# Binding a Lapillicoccus DUF1795 protein with a nanobody

One valine on this target offers a partner both a hydrophobic side chain and a backbone free to hydrogen-bond. It lies in a loop of the DUF1795 domain-containing protein from Lapillicoccus, and the binder that meets it is a nanobody. All structures and outcomes here come from a structural model and remain unverified by experiment.

Target sequence: MPTPVSFPSDLFPGPPSVHVVLPDGWAPVVVPGTVLAAGRLPGEDEPAGPVPTVEVRVETGEPGLDVAAPLAELRGSVAQRPGGVASDPFRASLGDLELVGTDLSWVEDGLGTVLQVHLLHVLPALVPGGPTRLVRLTGTCGGPRVREEYDALREVLSTATVTPWAAS

Starting nanobody: QVQLQESGGGLVQPGGSLRLSCAASGSDFIILDMGWYRQVPGKERELVATISEGGHVYFADSARGRFTISRGNAKNTVYLQMNNLKPEDTAVYYCWSLNHTILITYTWGQGTQVTVSS

This is the structural model for those sequences.
Amino acid sequence: MPTPVSFPSDLFPGPPSVHVVLPDGWAPVVVPGTVLAAGRLPGEDEPAGPVPTVEVRVETGEPGLDVAAPLAELRGSVAQRPGGVASDPFRASLGDLELVGTDLSWVEDGLGTVLQVHLLHVLPALVPGGPTRLVRLTGTCGGPRVREEYDALREVLSTATVTPWAAS
Amino acid sequence: QVQLQESGGGLVQPGGSLRLSCAASGSDFIILDMGWYRQVPGKERELVATISEGGHVYFADSARGRFTISRGNAKNTVYLQMNNLKPEDTAVYYCWSLNHTILITYTWGQGTQVTVSS
């Protein structure tokens, strides 16, 4: 007997809705592997190079995934990079959404100091035994104005809202 | 590092046509959007046209209807077909690309001169 299977559904939920407000001088960019990405546009006489970037990714997780595991993996990964440092975990709120974050820094050839902020949230399964969704918001900046750009990234990320998919 | 090389500029009479080409080279990058800006000396660079990785195009008002933009099969080459050229189209045309490794990075070409004179 054939059994229909559908997406989206309670067992295979759709992606969350993500909203971010971009300030003047920023634009959305389609980046493979992200549900949403944006970067600051270069200034008129700005040399070629990196721009502050925000990205949102959503990954399917196993039933019962706890945010501590992906956070630990993330923080551990930076140790392999020159000068790699991860901050202690911190908490952040985006509307009603509670996230756990960490700041990563390292030295990247050709860029100098790179700062990267990660905010993680696990959306629970809609039904017992269903998948979780790991929502990862990332801001990345590098180069000589890295501290100014970090502040701008945090401001952009602070506008984010994430609304889980829900069946009607 | 991505490097961009423009070609196809030159002198043309009003009403004429030119086709600009831009080839991206380099490794370890995903090339996303590509496009063209132009600059008249003493003025700000202005957007002319863009084409996304997925093939969506945008044109500035001054170019809409007269210019077309396309991308090569490998997505590392972009072309700008400029028709019905006017003296106000005279400028240095810069190829531009967005690429991604750990963050968004943009690159400018060296520029190619387009001169439209009667």

Numbering is sequential along each chain, with no antibody scheme. Edits always concern the binder. Each candidate is compared with the reference, the best design so far.

## CDR2 and the CDR3 contact strip

The starting design binds mainly through CDR3, whose Ile104 and Tyr106 pair backbone to backbone with the target's Val51, that central valine, and Gly49.

The first candidate, Glu53→Asn, neutralizes a CDR2 residue with no lasting target contact. It is predicted to bind worse. The model cannot place it with confidence, and the contacts offer no explanation.

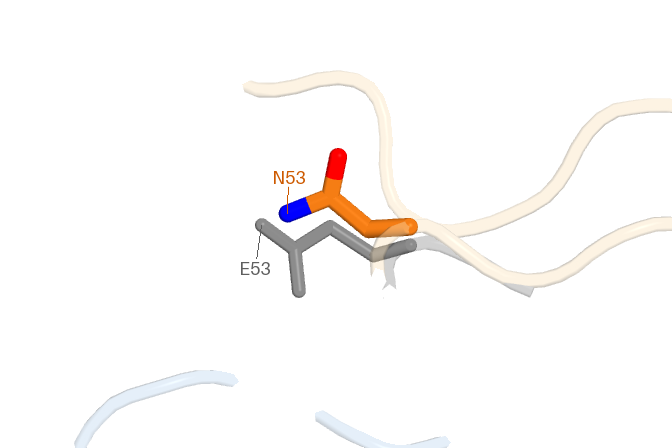
Glu53→Asn overlaid on the reference pose, with the old side chain gray and the new one orange; target residues, blue in these close-ups, are too distant to appear. In every panel, a dashed line is a polar contact in that particular model; the text goes by what most predictions agree on, which may be fewer bonds.

Ile104→Ala trims a side chain that rests against target Val29, Val51 and Thr53, while its backbone hydrogen-bonds to the latter two. Predicted binding is weaker, with no reliable pose. Alanine can make the same backbone bonds, so this particular design probably depends on the hydrophobic contact that is removed.

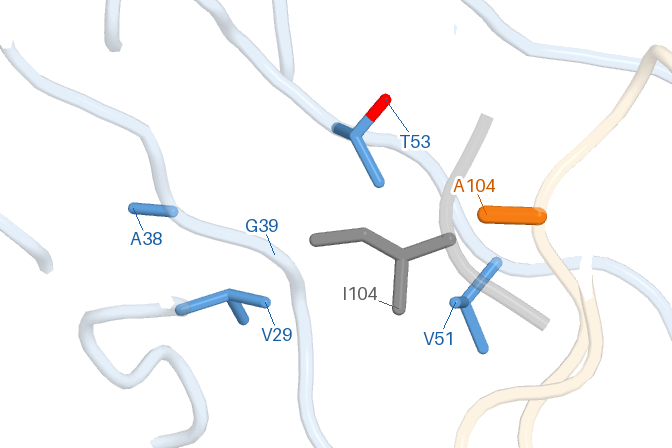
Ile104→Ala beside target Val29, Val51 and Thr53.

Leu103→Ile moves the branch point of a side chain lying against target Pro50, Thr140 and Cys141. Predicted binding is essentially unchanged, and the reference stays. Isoleucine keeps those neighbors and adds Val51, suggesting that this patch accepts either shape.

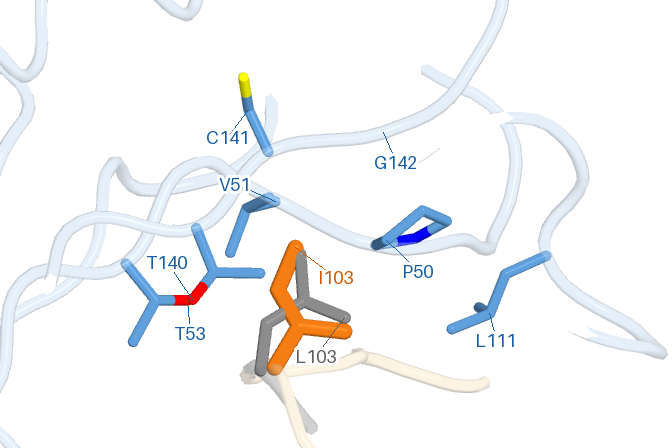
Leu103→Ile among target Pro50, Val51, Thr140 and Cys141.

Ile102→Lys puts a positive charge where isoleucine touches target Glu108, Leu111 and Val114. The edit is expected to hurt, and no dependable pose emerges. Lysine could in principle pair with Glu108, but its thin, flexible chain may be a poor substitute for the lost packing.

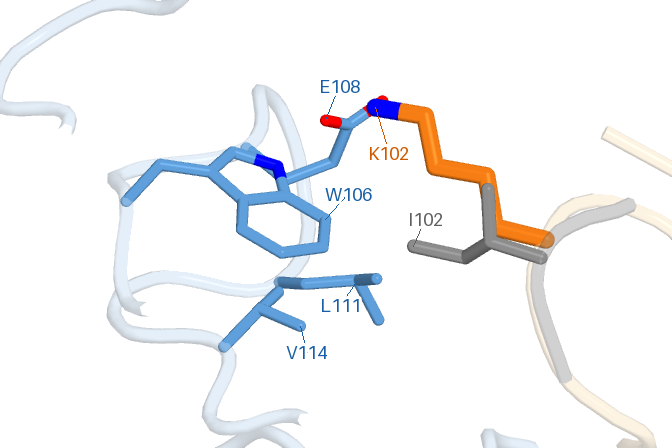
Ile102→Lys overlaid on the reference pose near target Glu108, Leu111 and Val114.

His100→Leu replaces a CDR3 ring that contacts target Val31 and hydrogen-bonds to Glu55. This candidate is predicted to bind better and becomes the reference. Leucine only grazes target Val31 and Pro32, but its surroundings shift. Binder Leu32 reaches target Val29, Leu103 reaches Val114, and Thr105 reaches Leu111. Meanwhile binder Ile102, Leu103 and Ile104 let go of target Val114, Cys141 and Val29, respectively. The gain probably comes from this resettling of the loop.

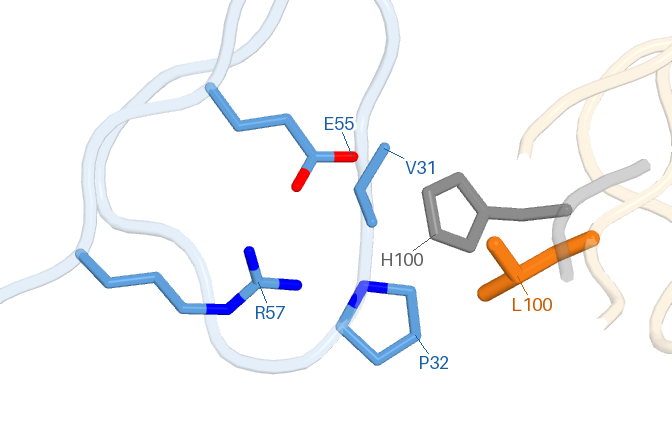
His100→Leu near target Val31, Pro32 and Glu55.

## The target's Pro42–Val51 loop and its neighbors

The next candidate combines Ile104→Tyr, Tyr106→Phe and Thr107→Phe. Ile104 sits against target Val51 and Thr53, and Thr107 skims Ala48. Tyr106 lies along the target loop, hydrogen-bonding to Glu46 and the backbones of Pro47 and Gly49. Predicted binding is weaker, and the pose is uncertain. New rings might crowd the backbone pairing, and the tyrosine hydroxyl is gone, but the three effects cannot be separated.

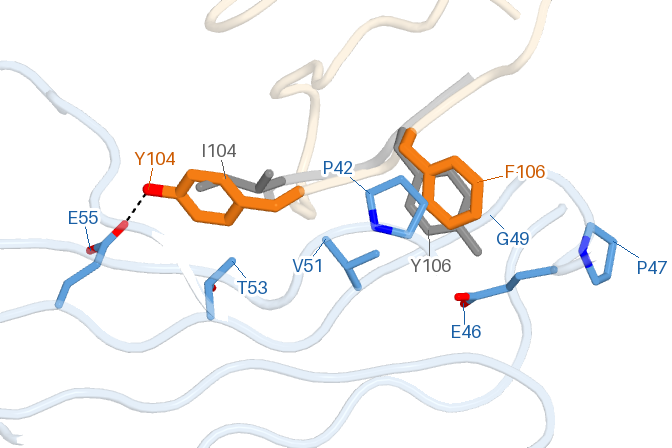
Tyr106→Phe and Ile104→Tyr beside target Pro42, Glu46, Val51 and Thr53.

Glu53→Asn returns on the Leu100 reference, where the glutamate still has no regular partner on the target. The candidate is predicted to bind far worse. Again no trustworthy pose appears, and no lost contact accounts for it.

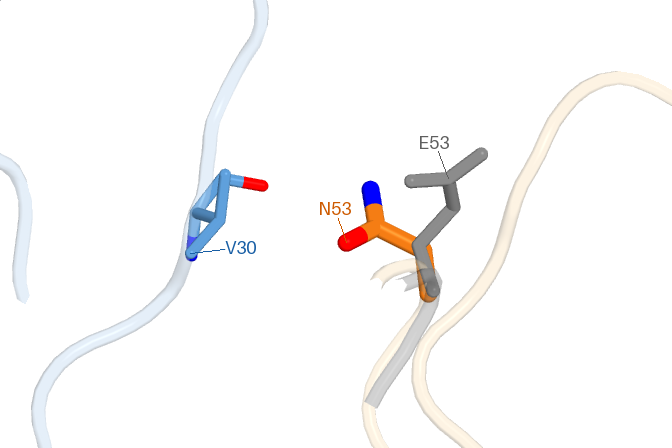
Glu53→Asn overlaid on the reference pose near target Val30.

Asp33→Ser, Leu103→Val and Tyr106→Leu come together. Asp33, in CDR1, makes no steady contact, Leu103 touches target Pro50, Leu111, Val114 and Thr140, and Tyr106 spans the target loop. The set is expected to hurt. Ser33 finds no partner, and Val103 retains only Thr140. Leu106 keeps target Pro42, Glu46 and the backbone bond to Gly49, but loses the other hydrogen bonds. The binder's framework Tyr37 now contacts target Pro42 and bonds to its backbone. Valine being too short to fill its patch is a plausible cause, though it is not tested alone.

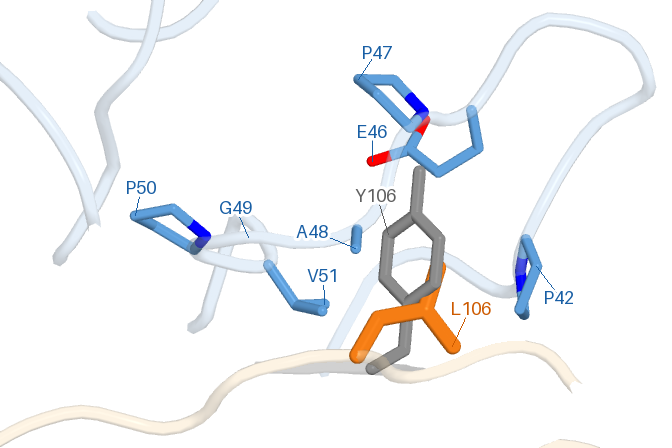
Tyr106→Leu beside target Pro42, Glu46 and Gly49.

Another candidate joins Ile102→Arg, Leu103→Ile and Tyr106→Leu. In the reference, Ile102 touches target Glu108, Leu103 fills the patch around Leu111, and Tyr106 lines the loop. Predicted binding is stronger, and all three edits carry forward. Arg102 forms a salt bridge with target Glu108 and leans against Trp106 and Arg81, despite the latter's like charge. Ile103 keeps the whole patch and adds target Trp106. Binder Leu106 and Tyr37 behave as in the previous candidate, so the difference probably lies in the salt bridge, the filled patch or the retained Asp33.

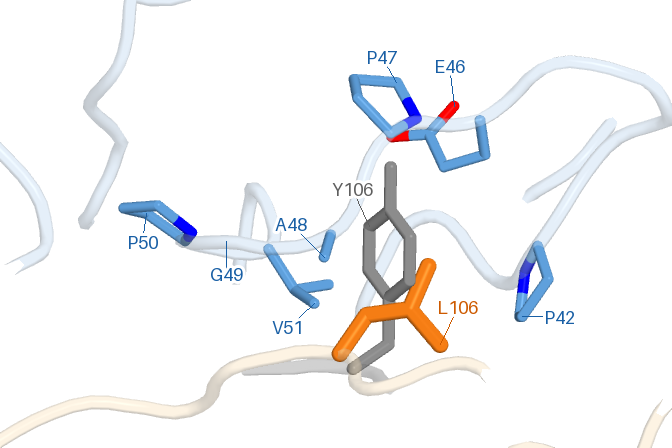
Tyr106→Leu against the target loop from Pro42 to Val51.

Arg102→Phe alters only the residue that pairs with target Glu108 and touches Arg81 and Trp106. This candidate is predicted to bind worse. The ring still meets target Trp106 and Glu108, but the salt bridge disappears and binder Ile103 loses touch with Trp106. The charge pair seems worth more than relief from Arg81's repulsion. Arginine's flat guanidinium group can both pair with a carboxylate and lie against a ring, which may also distinguish it from lysine.

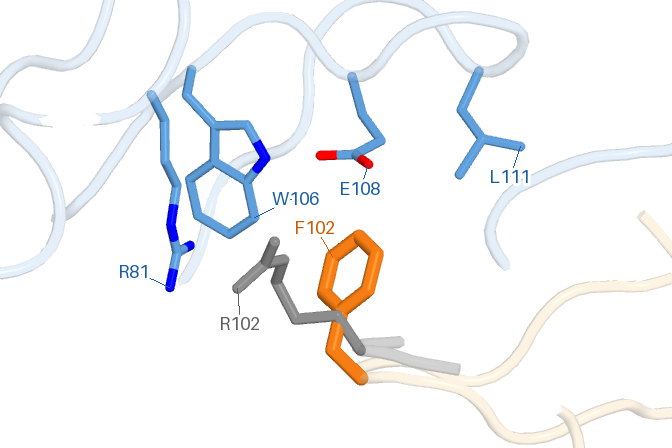
Arg102→Phe near target Arg81, Trp106 and Glu108.

## The surface around target Val29 and Leu41

Leu32→Tyr, Asp33→Glu and Leu100→Asn are made together. Leu32 rests on target Val29, Asp33 brushes it, and Leu100 lightly meets Val31 and Pro32. Predicted binding is much weaker, and the model settles on no pose. Polar groups likely suit this hydrophobic surface poorly, though no single edit can be blamed.

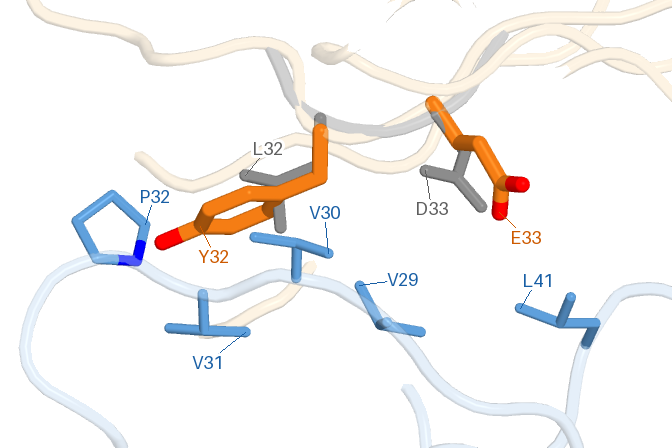
Leu32→Tyr and Asp33→Glu overlaid on the reference pose near target Val29, Val31 and Leu41.

Glu53→Asn is tried on the current reference, where the glutamate again lacks a stable target contact. It is expected to hurt greatly and leaves no credible pose. The repetition suggests an indirect role, perhaps in loop shape or overall charge, that the contacts do not reveal.

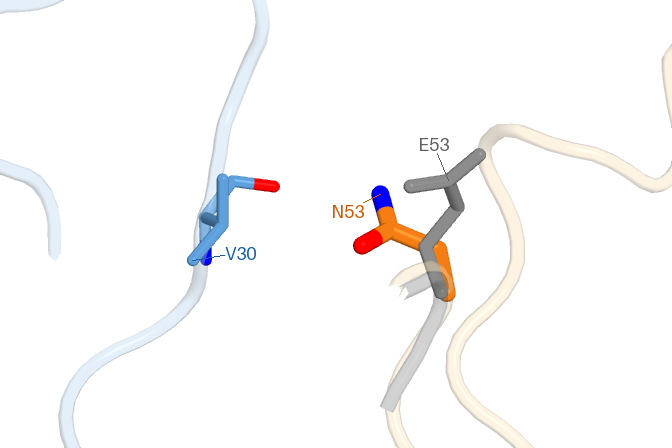
Glu53→Asn overlaid on the reference pose, with target Val30 nearby.

Asp33→Phe, Tyr58→Asp and Leu98→Ile involve all three CDRs. Asp33 only brushes target Val29, Tyr58 has no persistent contact, and Leu98 skims Val29, Leu41 and Val51. The candidate is predicted to bind better and takes over as the reference. Phe33 covers target Ala27, Val29 and Leu41, while Ile98 sits firmly against Leu41, Pro42 and Val51. Asp58 remains without a partner. Binder Tyr37 gains target Glu44, and Arg102 keeps its salt bridge but no longer leans on Arg81 or Trp106. Better burial of the hydrophobic surface is the likely benefit, and the credit belongs to the set.

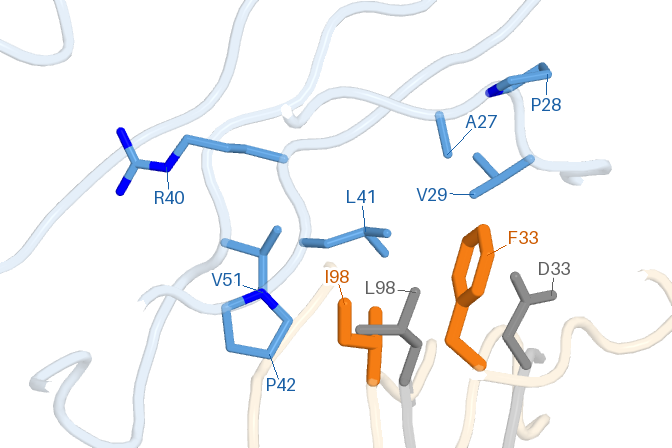
Leu98→Ile and Asp33→Phe beside target Ala27, Val29, Leu41, Pro42 and Val51.

Thr50→Ile, Ile98→Arg and Arg102→Gln follow. Thr50, in CDR2, grazes target Leu41, Ile98 touches Leu41, Pro42 and Val51, and Arg102 pairs with Glu108. This candidate is predicted to bind far worse, with no convincing placement. It puts a charge among hydrophobic residues and removes the salt bridge, either of which could be costly.

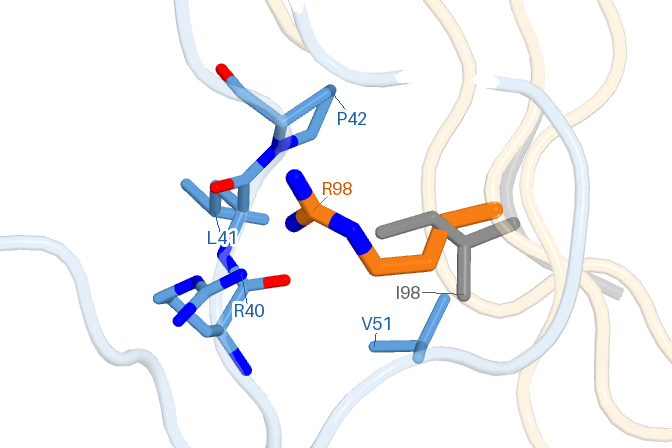
Ile98→Arg overlaid on the reference pose near target Arg40, Leu41, Pro42 and Val51.

## CDR3 around target Val51

Ile98→Phe, Ile103→Leu and Leu106→His change three aliphatic contacts. Ile98 meets target Leu41, Pro42 and Val51; Ile103 meets Pro50, Leu111, Val114 and Thr140; and Leu106 meets Pro42 and Glu46. Predicted binding is much weaker. Phe98 reaches target Val29 and Gly39, and His106 bonds to the backbone of Pro47, but both give up Pro42. Leu103 touches only target Glu108 and Val114. Binder Phe33 also loses target Leu41, and Tyr37 loses Gly43 and Glu44. Since leucine served at position 103 earlier, the new rings may be displacing the interface, although neither is tested alone.

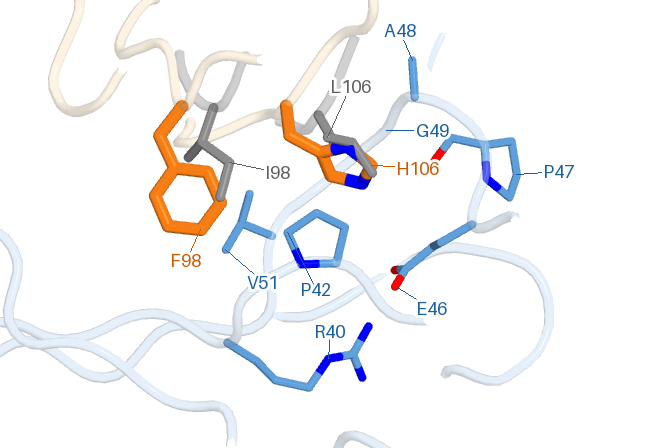
Leu106→His and Ile98→Phe beside target Pro42, Glu46, Pro47 and Val51.

Ile104→Ala is revisited on this reference, where isoleucine contacts target Val51 and Thr53 and pairs with the Val51 backbone. The edit is expected to help, and it is kept. Alanine preserves the backbone bond while shedding the side-chain contacts. Binder Phe33 gains target Gly39, Tyr37 bonds to the backbone of Glu44, and Thr50 settles against Leu41, which Ile98 releases. The same edit was predicted to hurt the starting design. With other anchors now in place, a smaller residue probably lets the nanobody seat more closely.

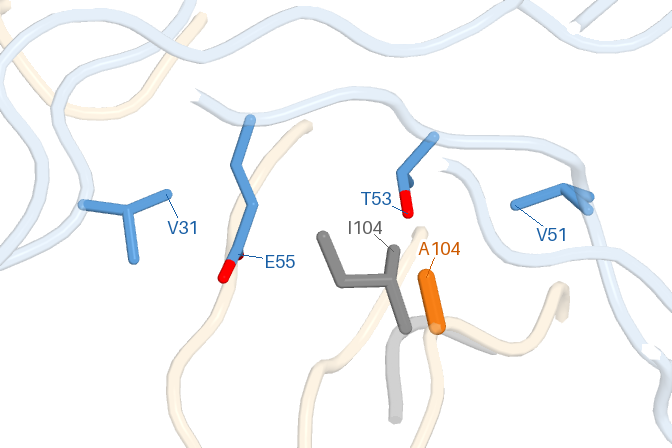
Ile104→Ala near target Val31, Val51, Thr53 and Glu55.

## The whole interface

That candidate is the best overall, with a confidently modelled interface and far stronger predicted binding than the start. It carries Asp33→Phe, Tyr58→Asp, Leu98→Ile, His100→Leu, Ile102→Arg, Leu103→Ile, Ile104→Ala and Tyr106→Leu.

Final nanobody: QVQLQESGGGLVQPGGSLRLSCAASGSDFIILFMGWYRQVPGKERELVATISEGGHVDFADSARGRFTISRGNAKNTVYLQMNNLKPEDTAVYYCWSINLTRIATLTWGQGTQVTVSS

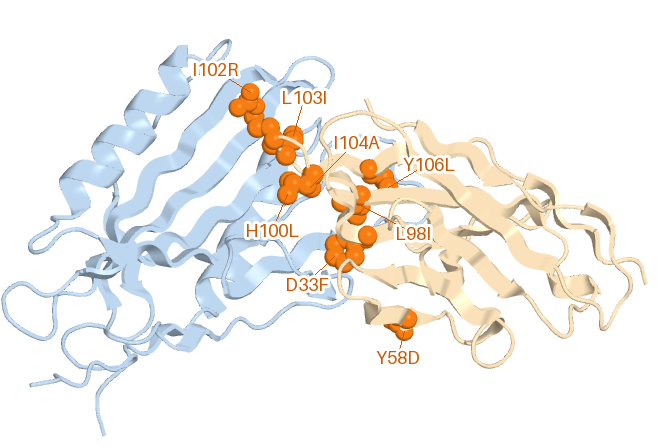
The final complex, with the target pale blue, the binder pale orange and the side chains that differ from the start as orange spheres.

The predictions favor a CDR3 whose backbone at positions 104 and 106 pairs with target Val51 and Gly49, flanked by hydrophobic anchors. Binder position 103 suits isoleucine or leucine against target Pro50, Leu111, Val114 and Thr140, and position 102 suits arginine facing Glu108. Leucine is preferred over histidine at binder position 100, and alanine at 104 only once other anchors are present.

The surface around target Val29, Leu41 and Val51 appears to want nonpolar cover, supplied by binder Leu32, Phe33 and Ile98. Binder Leu106 and Tyr37 hold the loop at target Pro42. The evidence for these residues comes from combined edits.

The predictions argue against asparagine at binder position 53 and lysine or phenylalanine at 102. More tentatively, they disfavor valine at 103, arginine or phenylalanine at 98, a ring at 104, and polar replacements facing target Val29 and Val31.